Scientist: What surface does this nanobody cover on its target, the stage 0 sporulation protein A homolog from Eubacteriales?

Target: MNTEILIIEDDDLVRQGIVDILELKGWNAVAAKSCSEALVRIRGEEYMLYVLDMKLPDGNGIMLCREIRRYTDNPILFLSAYDSEEFIVEGFGAGANDYVIKPFRTFEFIARIKALLRRTGMQNGKKVKKGIKSGEYELDLQKQILQKDGVRIDLTRTEYQILCSLLANAPNLVAREFLLDTIWDFNENYIDDNTLSVHMNRLRKKLTAENEQDPIETKRGVGYAWTLKAEDVYDEI

Starting binder: QLQLVESGGGLVQAGGSMRLSCAASRNVIYYNIGWHRQAPGKQRELVAKILALLIKYADSVKGRFTISRDNTKNTVYLQMNSLKVEDTAVYYCAAIRRVRGEDYWGQGTQVTVSS

Computed backbone of the complex, before any changes:
Amino acid sequence: MNTEILIIEDDDLVRQGIVDILELKGWNAVAAKSCSEALVRIRGEEYMLYVLDMKLPDGNGIMLCREIRRYTDNPILFLSAYDSEEFIVEGFGAGANDYVIKPFRTFEFIARIKALLRRTGMQNGKKVKKGIKSGEYELDLQKQILQKDGVRIDLTRTEYQILCSLLANAPNLVAREFLLDTIWDFNENYIDDNTLSVHMNRLRKKLTAENEQDPIETKRGVGYAWTLKAEDVYDEI
Amino acid sequence: QLQLVESGGGLVQAGGSMRLSCAASRNVIYYNIGWHRQAPGKQRELVAKILALLIKYADSVKGRFTISRDNTKNTVYLQMNSLKVEDTAVYYCAAIRRVRGEDYWGQGTQVTVSS
């Protein structure tokens, strides 16, 4: 697997700014300024992460997103000048994993990239992921137990699966369709969008008291995000 | 096409430990990866499966077996502790992604637990 990040952006200043930010963080960046350049790169190598502008001079990012998905499931981050719900939903339908609206804050951009790269981060042969810690929450993956400040919270199977998907991707947005697909693949039973919303609401009520800050943010028309910083916990095998 | 290759099987005494590996030919981060086993004269049964952070074990192996993954090596592991003679079987790795209609299987690795 190539440890480089592919940046697909036609604006010279934006493209160079992104490359500079990534290299300061110790990531190798490769840039393409058009769909045609991007297609050569996509077909020639697999990158750890794809940062992809919605608009390009010779095509659009949605088409490139679909092309990337023919070769890899590695993360795709859209850069968008649009805040339109319709365009964001279309991007996730094509296989995107998160988005950032331009102009963006450097800290937010880096945080979203770190979270996307964490999903490809690994347990090697001597370590296994034991759990996830996020704020006052501790998830034990082997026992399938959630605790808040050391007190167990009892979850149904579906609530646990939703929580796992959110924590695995925190703080990135998790599309509603992606949650449904994940649950269906694992349970071998389909659930629909209305049923997902019911389970999500029940999960929220279990996570927080009435006056507490809800760790789950709804992005209307798109999906959900776990807003607290999440850290993987490992144990020796 | 996705290729799966199991390794790590062999002979072990009851009470012992063994670790199986399933190496995939490409990124399997979004696949439901499972270990299945088939004992002589028996039907193939699920042992453990993992999809992202979701893990399920067969009741017969709970507390003794641990499934894990290393996505940088495209590899899924099955750590088997406190092995019993009843665990003797051919162990198969499978990668399933129902939303894309994909169902891939490895060739299997023999695990033999002697008393």

Colleague: Mostly helices and nearby loops, including the target's acidic D73, a largely nonpolar patch around C164, and the stretch from F178 to F186. Numbering is sequential along each chain, without an antibody scheme. All structures and binding outcomes here are computed, and none is backed by experiment.

Scientist: Does L53→W leave the binder's affinity intact?

Colleague: No, predicted affinity drops. The binder's L53, in CDR2, nestles among target residues K129, I132, L141, C164 and A168. The mutant cannot be placed reliably, so crowding by the larger ring is only a guess. The starting design remains the incumbent, our best so far.

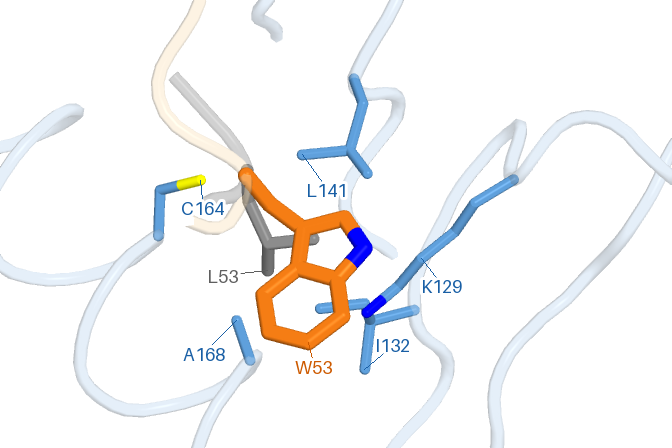
L53→W beside target K129, I132, L141, C164 and A168, with the old side chain gray, the new one orange and target residues blue. These views use one predicted model apiece and draw its polar contacts as dashes; the text goes by what most predictions agree on, which may be fewer bonds.

Scientist: Would N32→R tighten or loosen the grip on the target?

Colleague: Tighten it greatly, the predictions say. This CDR1 asparagine only grazes target D185 and F186. Arginine lies against both and forms a salt bridge with D185, so its length and charge probably suit this acidic stretch. The binder's CDR3 also picks up target E177 and L180. This mutant becomes the incumbent.

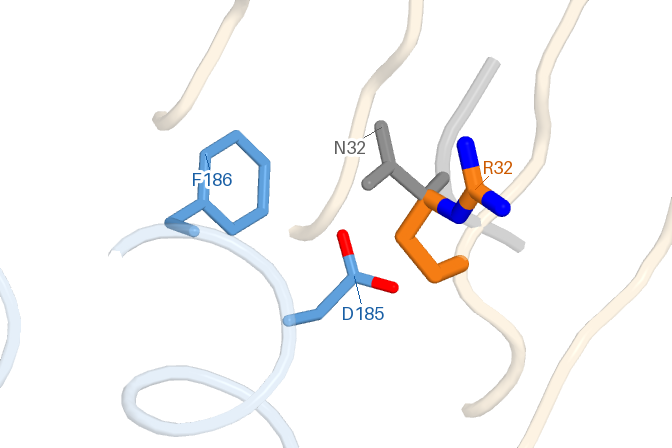
N32→R beside target D185 and F186.

Scientist: If you tried R32→Q, what would you anticipate?

Colleague: A steep decline in predicted binding. Glutamine hydrogen-bonds to target D185 but gives up the salt bridge and the contact with target F186. Polarity alone is apparently insufficient, and the binder keeps R32.

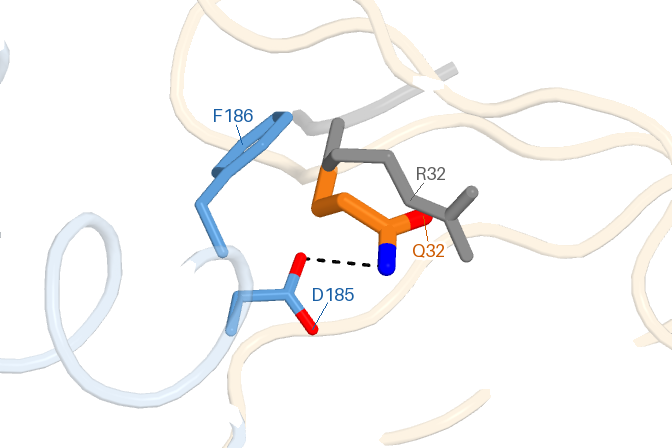
R32→Q near target D185 and F186.

Scientist: Assess whether A52→G + V99→H is likely to gain or lose affinity.

Colleague: It is predicted to gain. In CDR3, valine rests against target E177, L180, D181 and W184. Histidine leaves the first two, but its side chain hydrogen-bonds to target D181 and D185. In CDR2, glycine loses alanine's faint touch on target A168. The binder also shifts, its R32 trading the salt bridge for a hydrogen bond to target D185's backbone and contact with target E188. Both mutations carry forward, and neither can take sole credit.

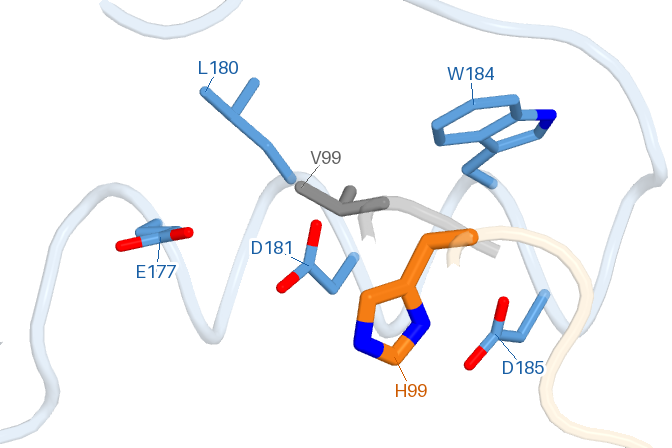
V99→H with target E177, L180, D181, W184 and D185.

Scientist: Tell me whether Y30→F binds better or worse than the incumbent.

Colleague: Neither; modelled binding looks about equal. Either CDR1 ring sits against target D73 and F178. Removing the hydroxyl costs a hydrogen bond to target N97, while contact with target R119 appears, perhaps compensating. The binder retains Y30.

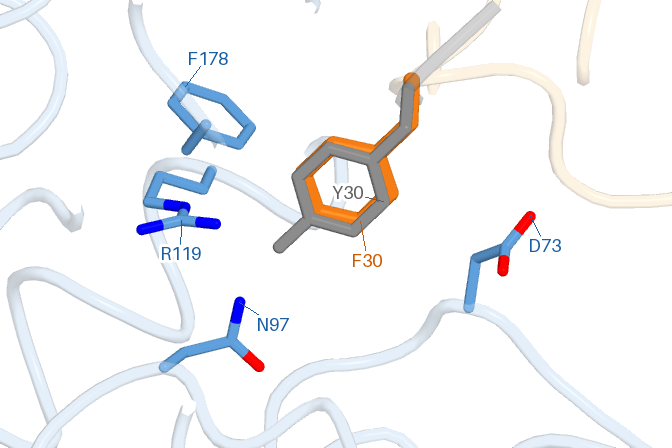
Y30→F among target D73, N97, R119 and F178.

Scientist: Does H99→M leave affinity intact?

Colleague: Yes, predicted affinity holds. Methionine lacks histidine's side-chain hydrogen bonds but stretches along target E177, L180, D181 and W184, and binder R32 regains its salt bridge to target D185. The two arrangements seem comparable, and histidine stays.

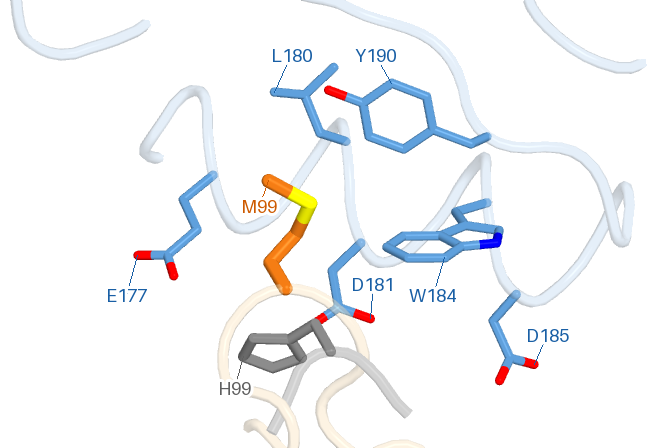
H99→M with target E177, L180, D181, W184 and D185.

Scientist: Would I29→M tighten or loosen the grip?

Colleague: Neither is expected. This CDR1 isoleucine touches target R119, and methionine additionally reaches target N74 and T120. The cost of ordering a flexible side chain may cancel the added contact. The incumbent stands.

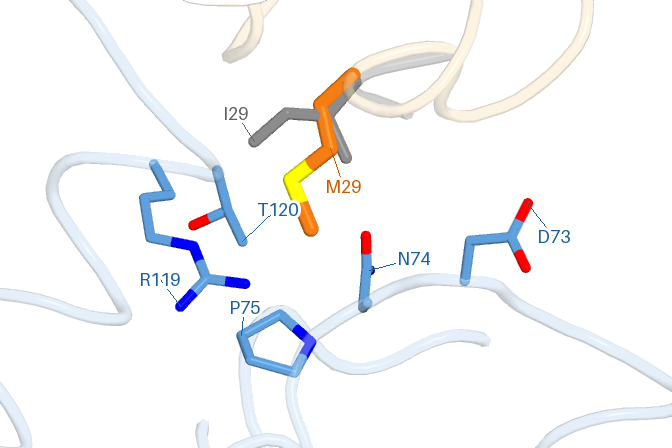
I29→M near target N74, R119 and T120.

Scientist: What would you anticipate from L53→I + L54→F?

Colleague: A large decline in computed binding. Isoleucine keeps the same neighbours at binder position 53. Next door in CDR2, phenylalanine retains target Q161, C164 and F186 but exchanges Y160 for T182. Those contacts hardly explain the loss. Altered branching or added bulk may fit poorly, but neither mutation is isolated, and both leucines stay.

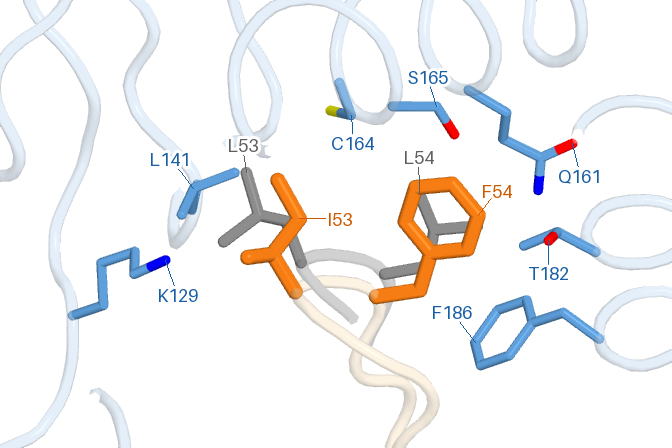
L53→I + L54→F among target K129, L141, Q161, C164, T182 and F186.

Scientist: Is K49→L likely to gain or lose affinity?

Colleague: To lose it, by prediction. This CDR2 lysine leans on target F186 and hydrogen-bonds to its backbone. Leucine is shorter, has no side-chain donor and only brushes that residue, which probably explains the loss. Lysine is retained.

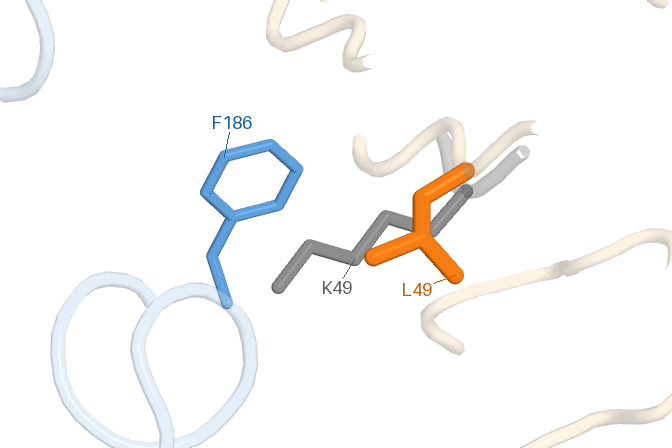
K49→L beside target F186.

Scientist: Tell me whether I50→F + L53→G binds better or worse than the incumbent.

Colleague: Far worse, as modelled. In the incumbent's CDR2, I50 merely skims target F186, while L53 meets target K129, L141, C164 and A168. Glycine removes that side chain, a plausible cost, but the mutant has no dependable bound structure and phenylalanine could also contribute. Neither is kept.

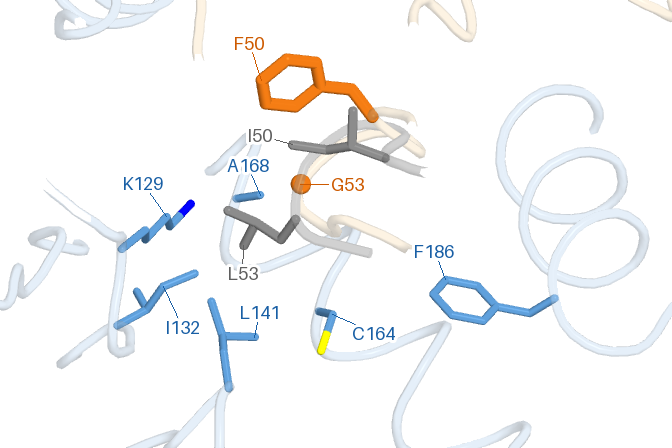
I50→F + L53→G with target K129, L141, C164, A168 and F186.

Scientist: Does K56→E leave affinity intact?

Colleague: Predicted affinity actually increases. Both side chains at this CDR2 position touch target F186, but glutamate adds a salt bridge to target R157. That may also offset binder K49's positive charge, now close to the same arginine. Binder R32 gains a hydrogen bond to target F186's backbone, although binder R26 and Y30 lose their bonds to target D73 and N97, respectively. This is the new incumbent.

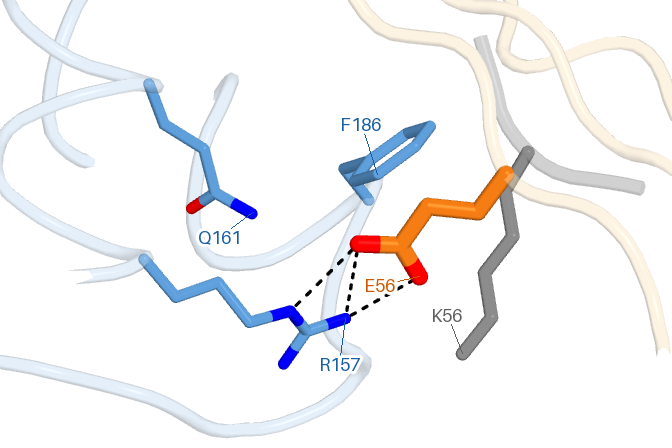
K56→E near target R157, Q161 and F186.

Scientist: Would R32→H + R98→D tighten or loosen the grip?

Colleague: Loosen it sharply, according to the predictions. The binder's R32 and its CDR3 residue R98 both form salt bridges with target E188. The replacements still hydrogen-bond to target D185, but both bridges vanish and aspartate brings a negative charge near E188. Charge mismatch is a likely cause, though each mutation's share is unknown. Both arginines stay.

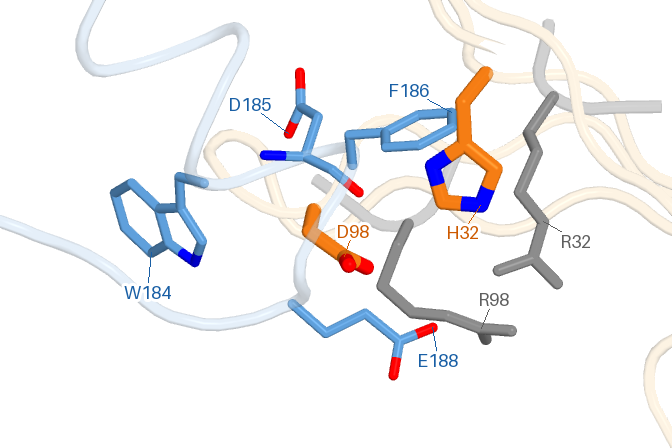
R32→H + R98→D with target W184, D185, F186 and E188.

Scientist: If you tried Y30→F on this incumbent, what would you anticipate?

Colleague: Essentially no change in predicted binding. Both rings meet target D73, R119 and F178, and the hydroxyl now has no hydrogen bond with the target to lose. Tyrosine remains.

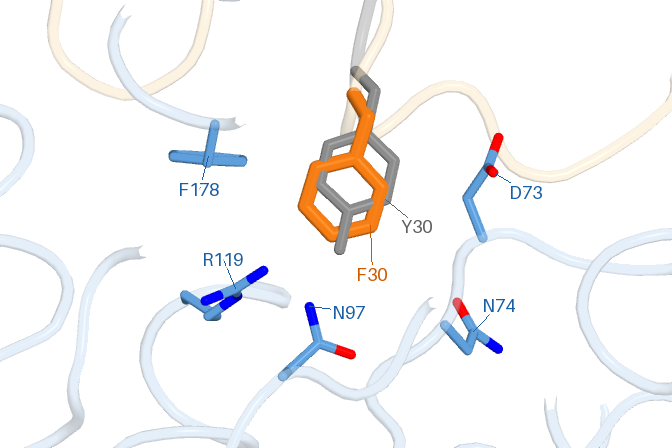
Y30→F beside target D73, R119 and F178.

Scientist: Assess whether H99→M is likely to gain or lose affinity in this background.

Colleague: It is expected to lose affinity. Histidine engages target D181, W184 and D185, whereas methionine now touches only D181. Binder R32 also loses contact with target E188 and its bond to target F186's backbone. The same mutation is neutral without K56→E, so its effect seems to depend on context, though the contacts don't show how the positions are linked. Histidine is kept.

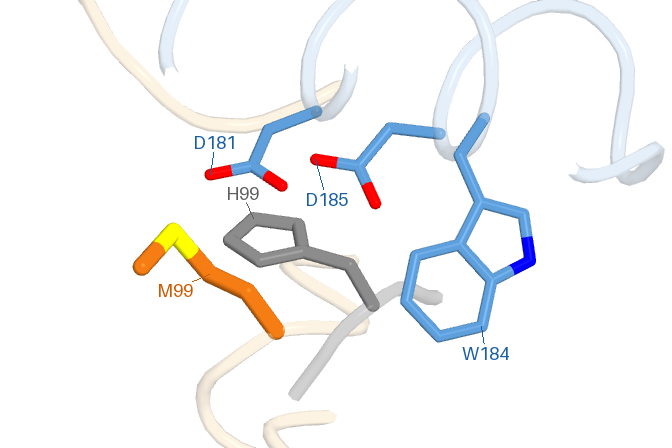
H99→M near target D181, W184 and D185.

Scientist: Does Y30→H leave binding better or worse than the incumbent's?

Colleague: Neither; computed binding is about level. Histidine gives up target R119 and F178 but stays against target D73 and hydrogen-bonds to its backbone, possibly an even trade. The incumbent is unchanged.

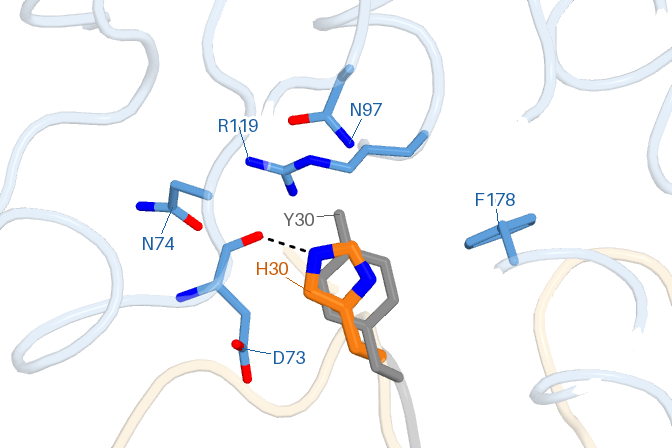
Y30→H among target D73, R119 and F178.

Scientist: Does R98→H leave affinity intact?

Colleague: Yes, it is predicted to. Histidine loses the salt bridge to target E188 but still touches it, preserving contact with target W184 and the backbone hydrogen bond to target D185. That bridge therefore looks dispensable. Binder R32 and H99 also shed hydrogen bonds without evident cost. The mutation is not carried forward.

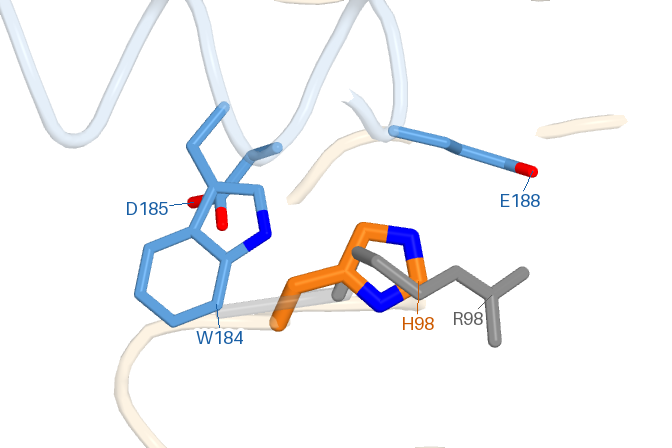
R98→H beside target W184, D185 and E188.

Scientist: Which design comes out best overall?

Colleague: The one carrying N32→R + A52→G + K56→E + V99→H. Its predicted binding is far better than the starting design's, and its interface is modelled with confidence.

Final binder: QLQLVESGGGLVQAGGSMRLSCAASRNVIYYRIGWHRQAPGKQRELVAKILGLLIEYADSVKGRFTISRDNTKNTVYLQMNSLKVEDTAVYYCAAIRRHRGEDYWGQGTQVTVSS

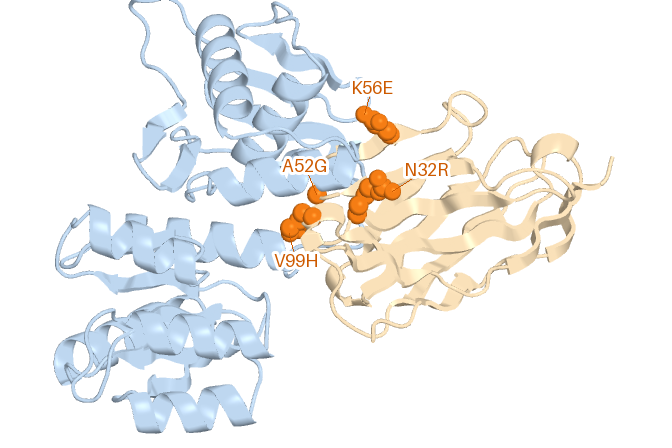
The final complex, with the target pale blue, the binder pale orange and side chains that differ from the start as orange spheres.

Scientist: So what does this target want from a binder?

Colleague: The predictions favor matched charges around a nonpolar centre. On the binder, that means arginine at 32 facing target D185 through E188, glutamate at 56 facing target R157, and lysine at 49 reaching target F186's backbone. Histidine at 99, which arrives together with glycine at 52, suits target D181 and D185, while leucines at 53 and 54 cover the patch around target C164. There is some latitude elsewhere: methionine at 29, phenylalanine or histidine at 30, and histidine at 98.

The predictions argue against glutamine at 32, leucine at 49, tryptophan at 53, and methionine at 99 once 56 is glutamate. The paired mutations also warn against reshaping both leucines, combining phenylalanine at 50 with glycine at 53, or combining histidine at 32 with aspartate at 98.